Side-chain swaps in a minibinder against toxin ParE1

The target is toxin ParE1 from Flavobacterium sp. J372: MQYIISEKATEDLEQIWQYTYLQWSEHQADKYYSLLIQKIELIAQNAAIGRRMDDIKEGYRYLTVGSHIIFYKNSEDEAVTIIRILHQRMDIPNRLKDG

The starting binder has 83 residues: DKKFTKAVAQLLNDREFMRKYGMDPDDVFRLAMRYPKDYLEAGDITLKELAKIVAKRYPEFSEETIEKVFKELNRRYKELLAQ

A model of the two together, with the target as the first chain:
């Protein structure tokens, strides 16, 4: 199963990489990014791995990785779309509207 | 820089590009984070020369791989800037 990383999720990844680089190191930033992409690939293999969240946003699922949460949905063409990757302390409902 | 992010997203979702050169999204993103988007408009250094510099610092990537990612990212970014 294929996946699409949305523009906003790409921005989230860039910001996470930059934050990790500044707080820890270039090596840790690469390592954490690799973990996130590994989990995205697992989601693409089995979209049911994440929890449903229809009460907040219909059709969405989420998977927690480290301090972040990957939000995704199934597309009509059977691809998984990665919508956002947000820190667990963020205002999730507000951030999922349109950014 | 929303247009640069869009170029990165386009490349991350381009399975044909990655298959052609044996790359994965980890390779593409890591190189995108090392792409000096501010320097390419200066015109004093080619992407091939830049790839040589980057390859010395990041020996896990070949010059050829770096050059290919930078050229494609540069093409997409410039196209979006022209819109």
């Amino acid at each position: 199963m294929q996946y699409i990383i949305s523009e906003k999720a790409t921005e989230d990844l860039e910001q996470i990489w930059q934050y990790t680089y500044l707080q820890w190191s270039e090596h840790q930033a690469d390592k954490y990014y690799s973990l996130l992409i590994q989990k995205i690939e697992l989601i693409a293999q089995n979209a049911a791995i994440g929890r449903r969240m229809d009460d907040i946003k219909e059709g969405y699922r989420y998977l927690t990785v480290g301090s972040h949460i990957i939000f995704y949905k199934n597309s009509e063409d059977e691809a998984v779309t990665i919508i956002r990757i947000l820190h667990q302390r963020m205002d999730i409902p507000n951030r999922l509207k349109d950014g | 820089d929303k247009k640069f992010t869009k170029a990165v997203a386009q490349l991350l979702n381009d399975r044909e590009f990655m298959r052609k050169y044996g790359m994965d999204p980890d390779d593409v993103f890591r190189l995108a984070m090392r792409y000096p988007k501010d320097y390419l408009e200066a015109g004093d250094i080619t992407l091939k020369e830049l790839a040589k510099i980057v390859a010395k610092r990041y020996p896990e990537f070949s010059e050829e791989t770096i050059e290919k990612v930078f050229k494609e990212l540069n093409r997409r970014y410039k196209e979006l800037l022209a819109q």

All structures and binding outcomes described here come from computer prediction, and none from measurement.

The first round combines F17L in the binder's second helix with P25V and D26I in its third, and is predicted to boost binding. Position 17 has no lasting contact with the target as either residue. V25 lies against target I37 as the proline did, though without the proline's backbone hydrogen bond to target Y33. I26 gives up the aspartate's hydrogen bond to target S34, but packs against Y33, S34 and I37 and bonds to Y33 through its backbone. Elsewhere, binder Y58 stops packing against target E26. A branched hydrocarbon plausibly suits this largely nonpolar patch better than a charge, although the round cannot apportion credit. All three swaps enter the working design.

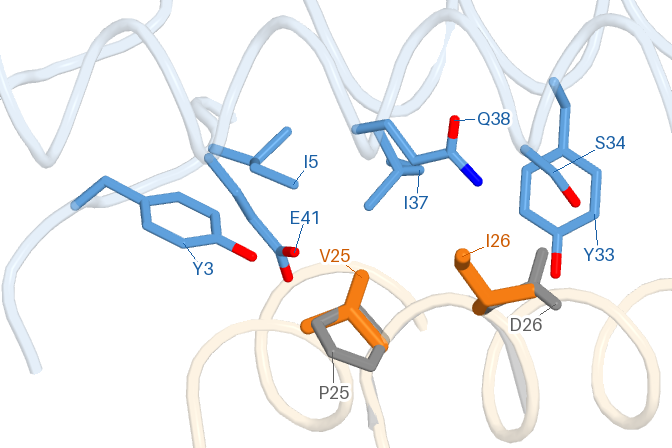
D26I and P25V near target Y33, S34 and I37, with old side chains in gray, new ones in orange and target residues in blue. Each close-up shows one of several predicted models, with close polar atoms joined by dashes; the text counts only contacts that most of the models share.

The second round pairs T5R, in the first helix, with V25Q, and ranks far lower than the working design. T5 nestles among target T10, E11 and E14 and hydrogen-bonds to E14. Arginine forms a salt bridge with E14 and still meets E11, but leaves T10. Q25 stays on target I37 and gains a hydrogen bond to Y33, while binder R34 loses its salt bridge to target D30. The new polar bonds may be poor compensation for the close fit of two compact side chains. Neither swap is kept.

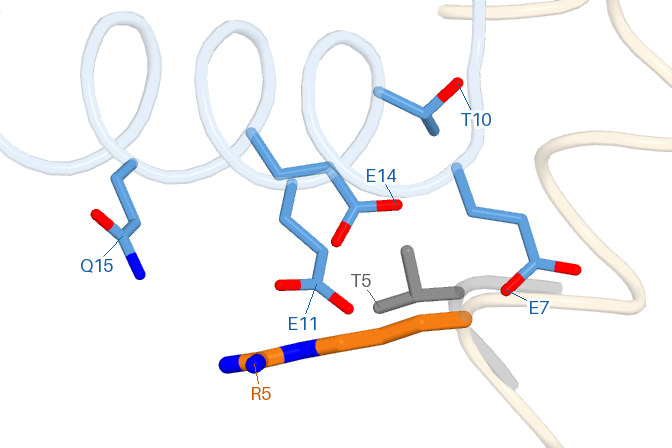
T5R beside target T10, E11 and E14.

With T5S, A9Y and N13W, all in the first helix, the predicted effect is strongly negative. In the working design, A9 sits against target E7 and T10, and N13 rests on target I4 while hydrogen-bonding to the backbone of I5. The variant cannot be placed reliably on the target, so its contacts are unknown. Two large rings may crowd this surface, and serine lacks the methyl group that threonine can use for packing. The swaps are discarded.

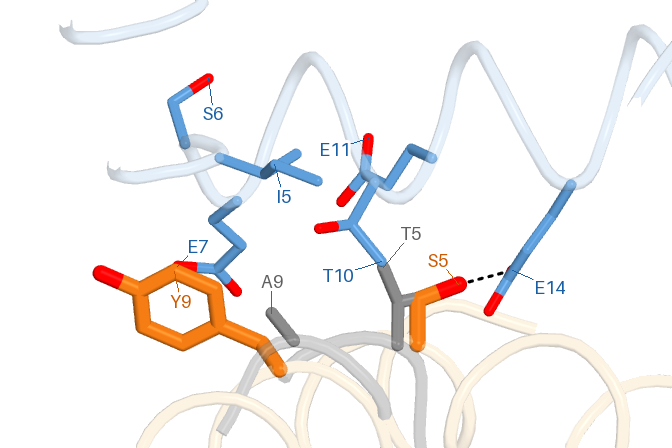
T5S and A9Y with target E7, T10, E11 and E14.

I26G, tried alone, underperforms in silico. Where isoleucine covers target Y33, S34 and I37, glycine only grazes Y33 and I37. This suggests that the side chain's packing is useful, though glycine may also loosen the helix. Isoleucine stays.

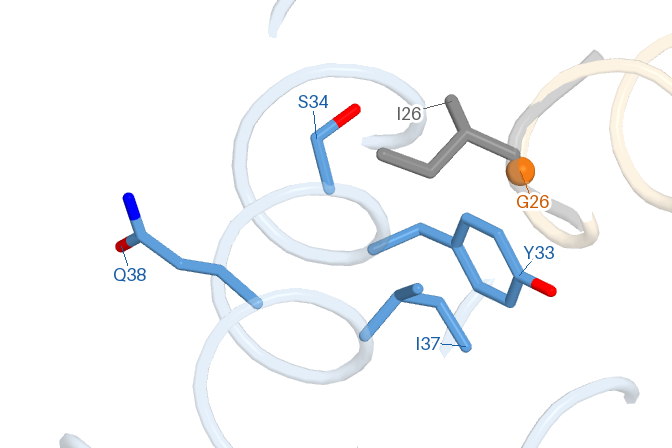
I26G opposite target Y33, S34 and I37.

In the fifth round, K6Y and N13V together are predicted to diminish binding sharply. They remove a lysine that leans on target E7 and the asparagine that bonds to the backbone of target I5, and no dependable binding arrangement emerges. Valine has no side-chain group that could make that bond. Both variants that replace N13 fare badly, which hints at its importance, but each carries other swaps. The working design is unchanged.

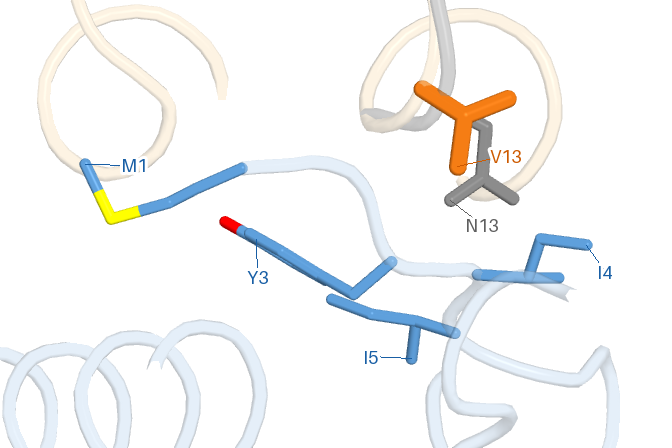
N13V next to target Y3, I4 and I5.

The next round makes I26S, which is predicted to bind worse. Serine makes only glancing contact with target Y33, S34 and I37, the residues that isoleucine packs against. Since serine and glycine both fall short, lost nonpolar bulk is a likelier explanation than the flexibility of glycine alone. I26 is again retained.

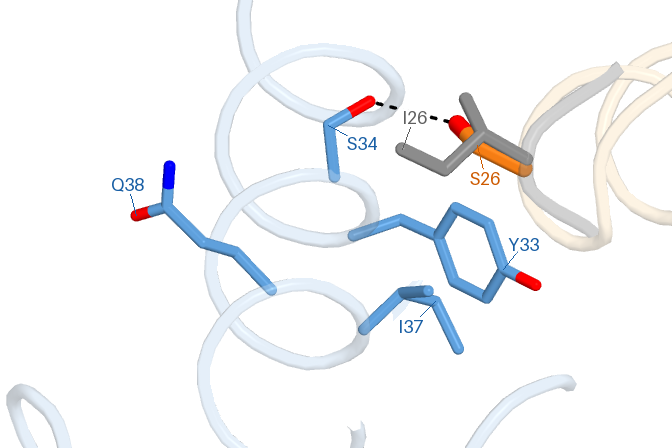
I26S facing target Y33, S34 and I37.

A variant carrying M18L, I26D and R57E underperforms by a wide margin in silico. Position 18, in the second helix, has no regular contact before or after. Aspartate at 26 regains the hydrogen bond to target S34 and touches Y33, but both it and binder V25 are now out of contact with target I37. In a binder loop, R57 forms a salt bridge with target E26, whereas E57 finds no partner and would be expected to repel it. Lost packing and reversed charge may both contribute, and the variant is set aside.

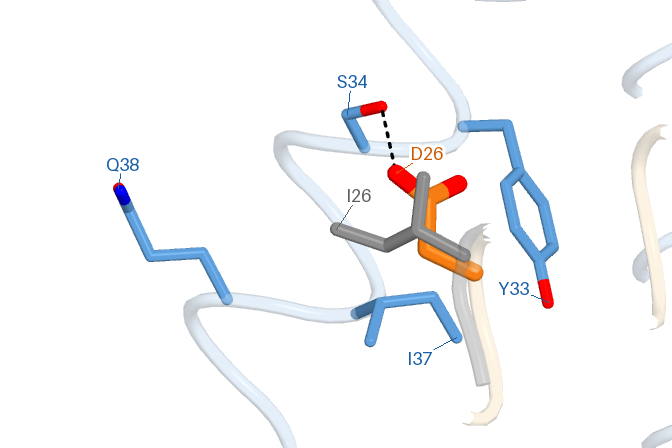
I26D with target Y33, S34 and I37.

The eighth round introduces R15D in the second helix, and the design ranks lower. The long arginine side chain lies against Y3 on the target's strand, while the short, negatively charged aspartate keeps no consistent contact. Losing Y3 is the probable cost, and arginine remains.

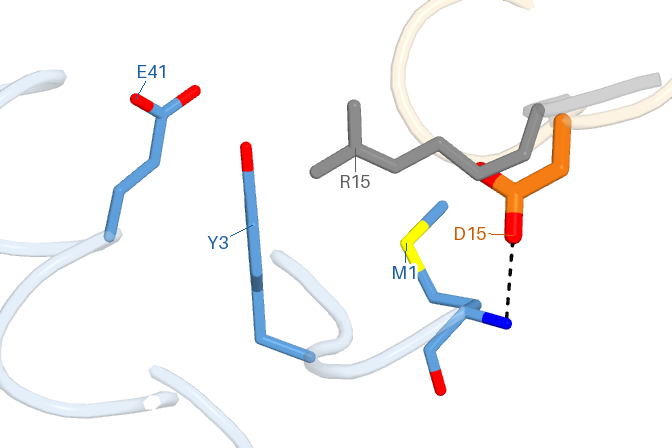
R15D near target M1, Y3 and E41.

For R15F, at the same position, the predicted effect is negative. The phenyl ring settles against target Q2 instead of Y3. Bulk alone therefore seems insufficient: both replacements give up Y3 along with the positive charge, and arginine's flexible reach may be what the site needs. This swap is also dropped.

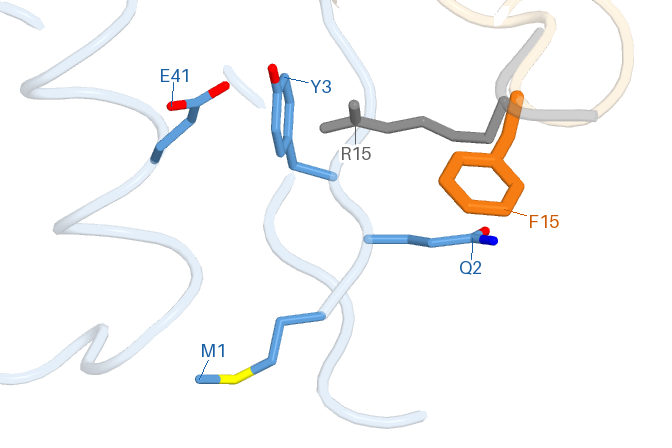
R15F among target M1, Q2, Y3 and E41.

K52E, in the fourth helix, outperforms the working design in silico. Neither lysine nor glutamate has a persistent contact with the target here, although binder Y58 resumes packing against target E26. The contacts offer no direct explanation, and the effect may act through the binder's own structure. E52 is carried forward.

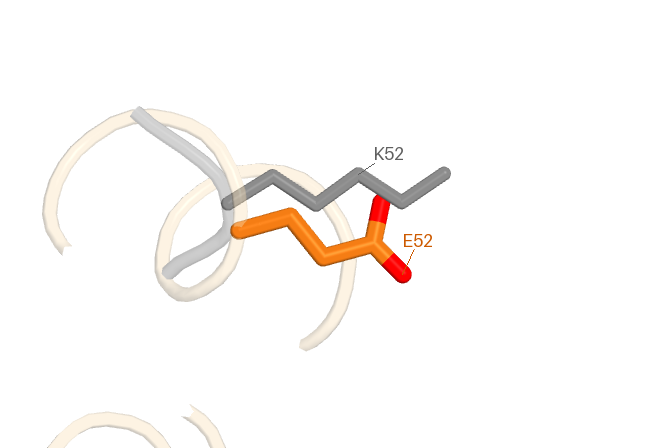
K52E, with no target residue near enough to be drawn.

The eleventh round brings together T5Q, V8S and I26W, and is predicted to bind much worse. T5 and V8 both meet target T10 in the working design, and I26 covers target Y33, S34 and I37. The variant's position on the target is too uncertain for contacts to be read. Serine removes nonpolar surface, while glutamine and tryptophan may be too large for their sites, but these effects cannot be separated. None of the swaps is adopted.

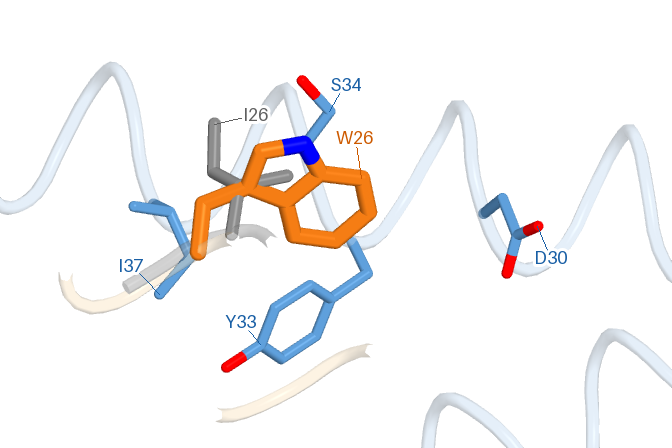
I26W beside target D30, Y33, S34 and I37.

P36K and D38Y, both in the third helix, rank higher as a pair. Neither original residue holds a contact with the target. K36 just brushes target E14, whereas Y38 packs against target E26 and hydrogen-bonds to it. Other binder contacts shift as well: F4 reaches target E14, and the backbones of I26 and R30 bond to target Y33 in place of that of V25. R30 also loses its packing and salt bridge with target D30. Replacing an acid with a hydrogen-bond donor near a glutamate makes chemical sense, but removing a helical proline could matter too. Both swaps join the working design.

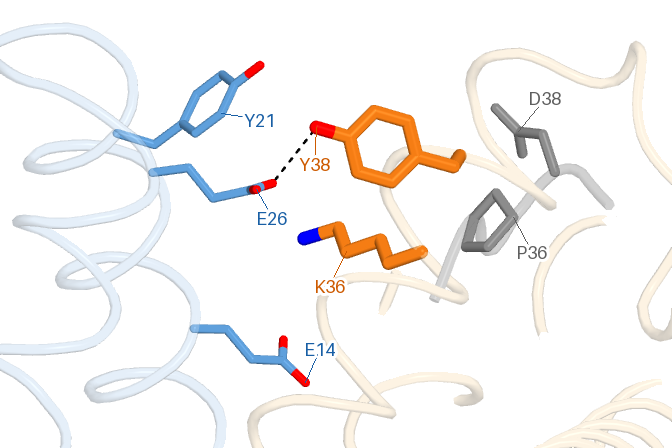
D38Y and P36K with target E14, Y21 and E26, the old binder superimposed on the new pose.

The combination of R15L, R30K and M33E is predicted to diminish binding greatly. Beforehand, R15 lies on target Y3 and bonds to its backbone, R30 bonds through its own backbone to target Y33, and M33 packs against target E14 and W17. Afterwards, no trustworthy complex is obtained. Leucine cannot supply arginine's side-chain hydrogen bonds, and glutamate would put a negative charge beside an acid and an aromatic ring. Either could contribute, and all three swaps are rejected.

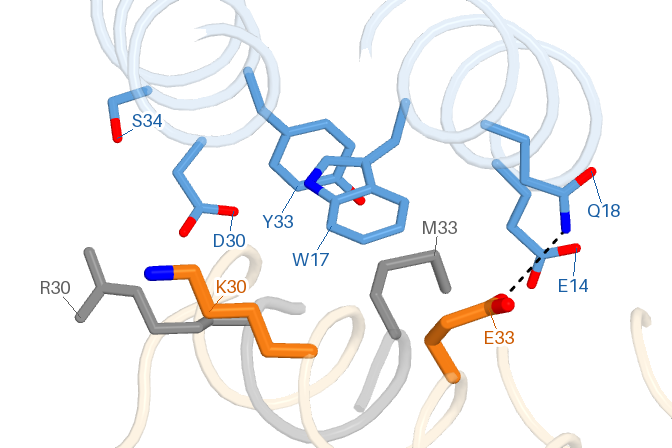
M33E and R30K near target E14, W17, D30 and Y33.

In the fourteenth round, F29Y in the third helix is predicted to bind worse. F29 sits among target L13, E14, W17 and Y33. Tyrosine adds a hydrogen bond to the backbone of L13 but no longer packs against E14, and binder R30 loses its backbone bond to target Y33. The hydroxyl may be awkward to bury in this mostly hydrophobic pocket, even with a partner available. Phenylalanine is kept.

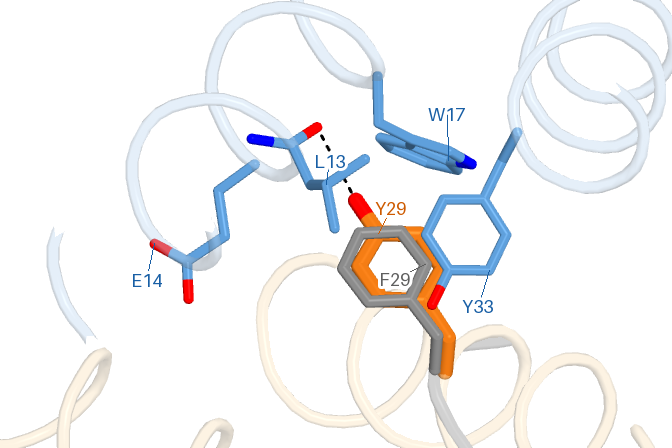
F29Y surrounded by target L13, E14, W17 and Y33.

When V8I accompanies F29Y, the variant underperforms in silico. I8 extends valine's contact with target T10 to include E14, and Y29 bonds to the backbone of target L13 and to E14. However, position 29 again stops packing against E14, as does binder F4. The additional contacts do not appear to offset the tyrosine, and the effect of V8I alone remains unknown. Neither is carried forward.

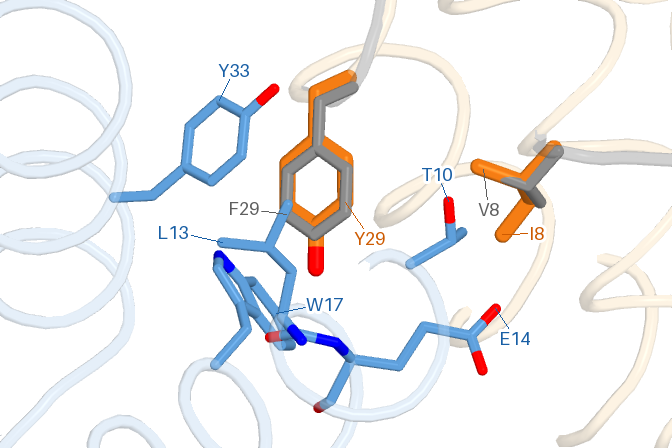
F29Y and V8I with target T10, L13, E14, W17 and Y33.

K78Q, in the fifth helix, leaves predicted binding essentially unchanged. Neither side chain engages the target, consistent with a position that tolerates the loss of its charge. The working design retains lysine.

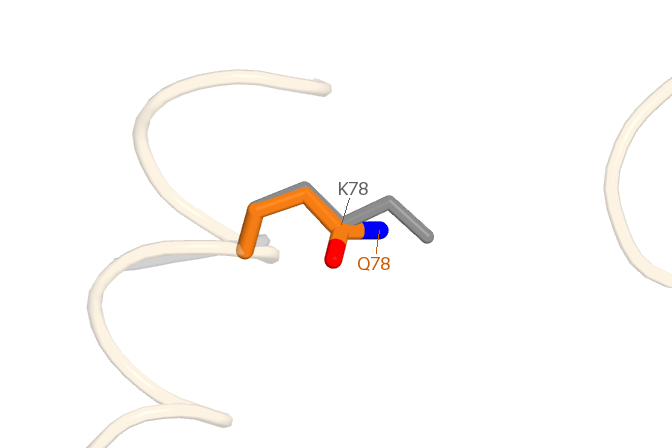
K78Q, with no target residue within the view.

The best design overall comes from the twelfth round and carries F17L, P25V, D26I, P36K, D38Y and K52E. It ranks far higher than the starting binder, and its interface is predicted with confidence. In this model, binder K37 also lies against target Y21, and Y58 hydrogen-bonds to target D30.

Its sequence is: DKKFTKAVAQLLNDRELMRKYGMDVIDVFRLAMRYKKYYLEAGDITLKELAEIVAKRYPEFSEETIEKVFKELNRRYKELLAQ

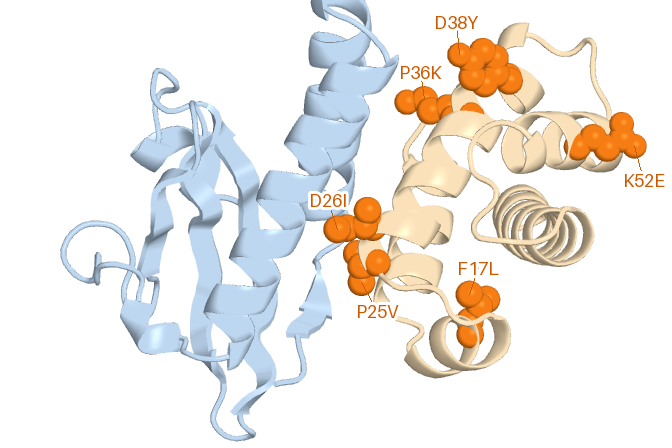
The whole final complex, with the target in pale blue, the binder in pale orange and side chains that differ from the start as orange spheres.

The predictions favor a binder that meets the target's hydrophobic surface with well-fitted nonpolar side chains. On the third helix, phenylalanine at 29 fills the pocket formed by target L13, E14, W17 and Y33, with methionine at 33 alongside, while valine at 25 and isoleucine at 26 cover the patch around target I37. Toward the target's strand, arginine is preferred at 15 for its contact with Y3. Evidence from combined swaps alone also supports compact residues at binder positions 5, 8 and 9, asparagine at 13 to bond to the target backbone, and partners for the acidic target E26 such as Y38 and R57, near the salt bridges of binder R34.

The predictions disfavor very small residues at binder position 26, a hydroxyl on the ring at 29, and aspartate or phenylalanine at 15. Less certainly, they argue against large rings on the contact face of the first helix and acidic side chains facing target E14 or E26. An added hydrogen bond or salt bridge does not by itself improve predicted binding, particularly where it comes at the expense of existing packing.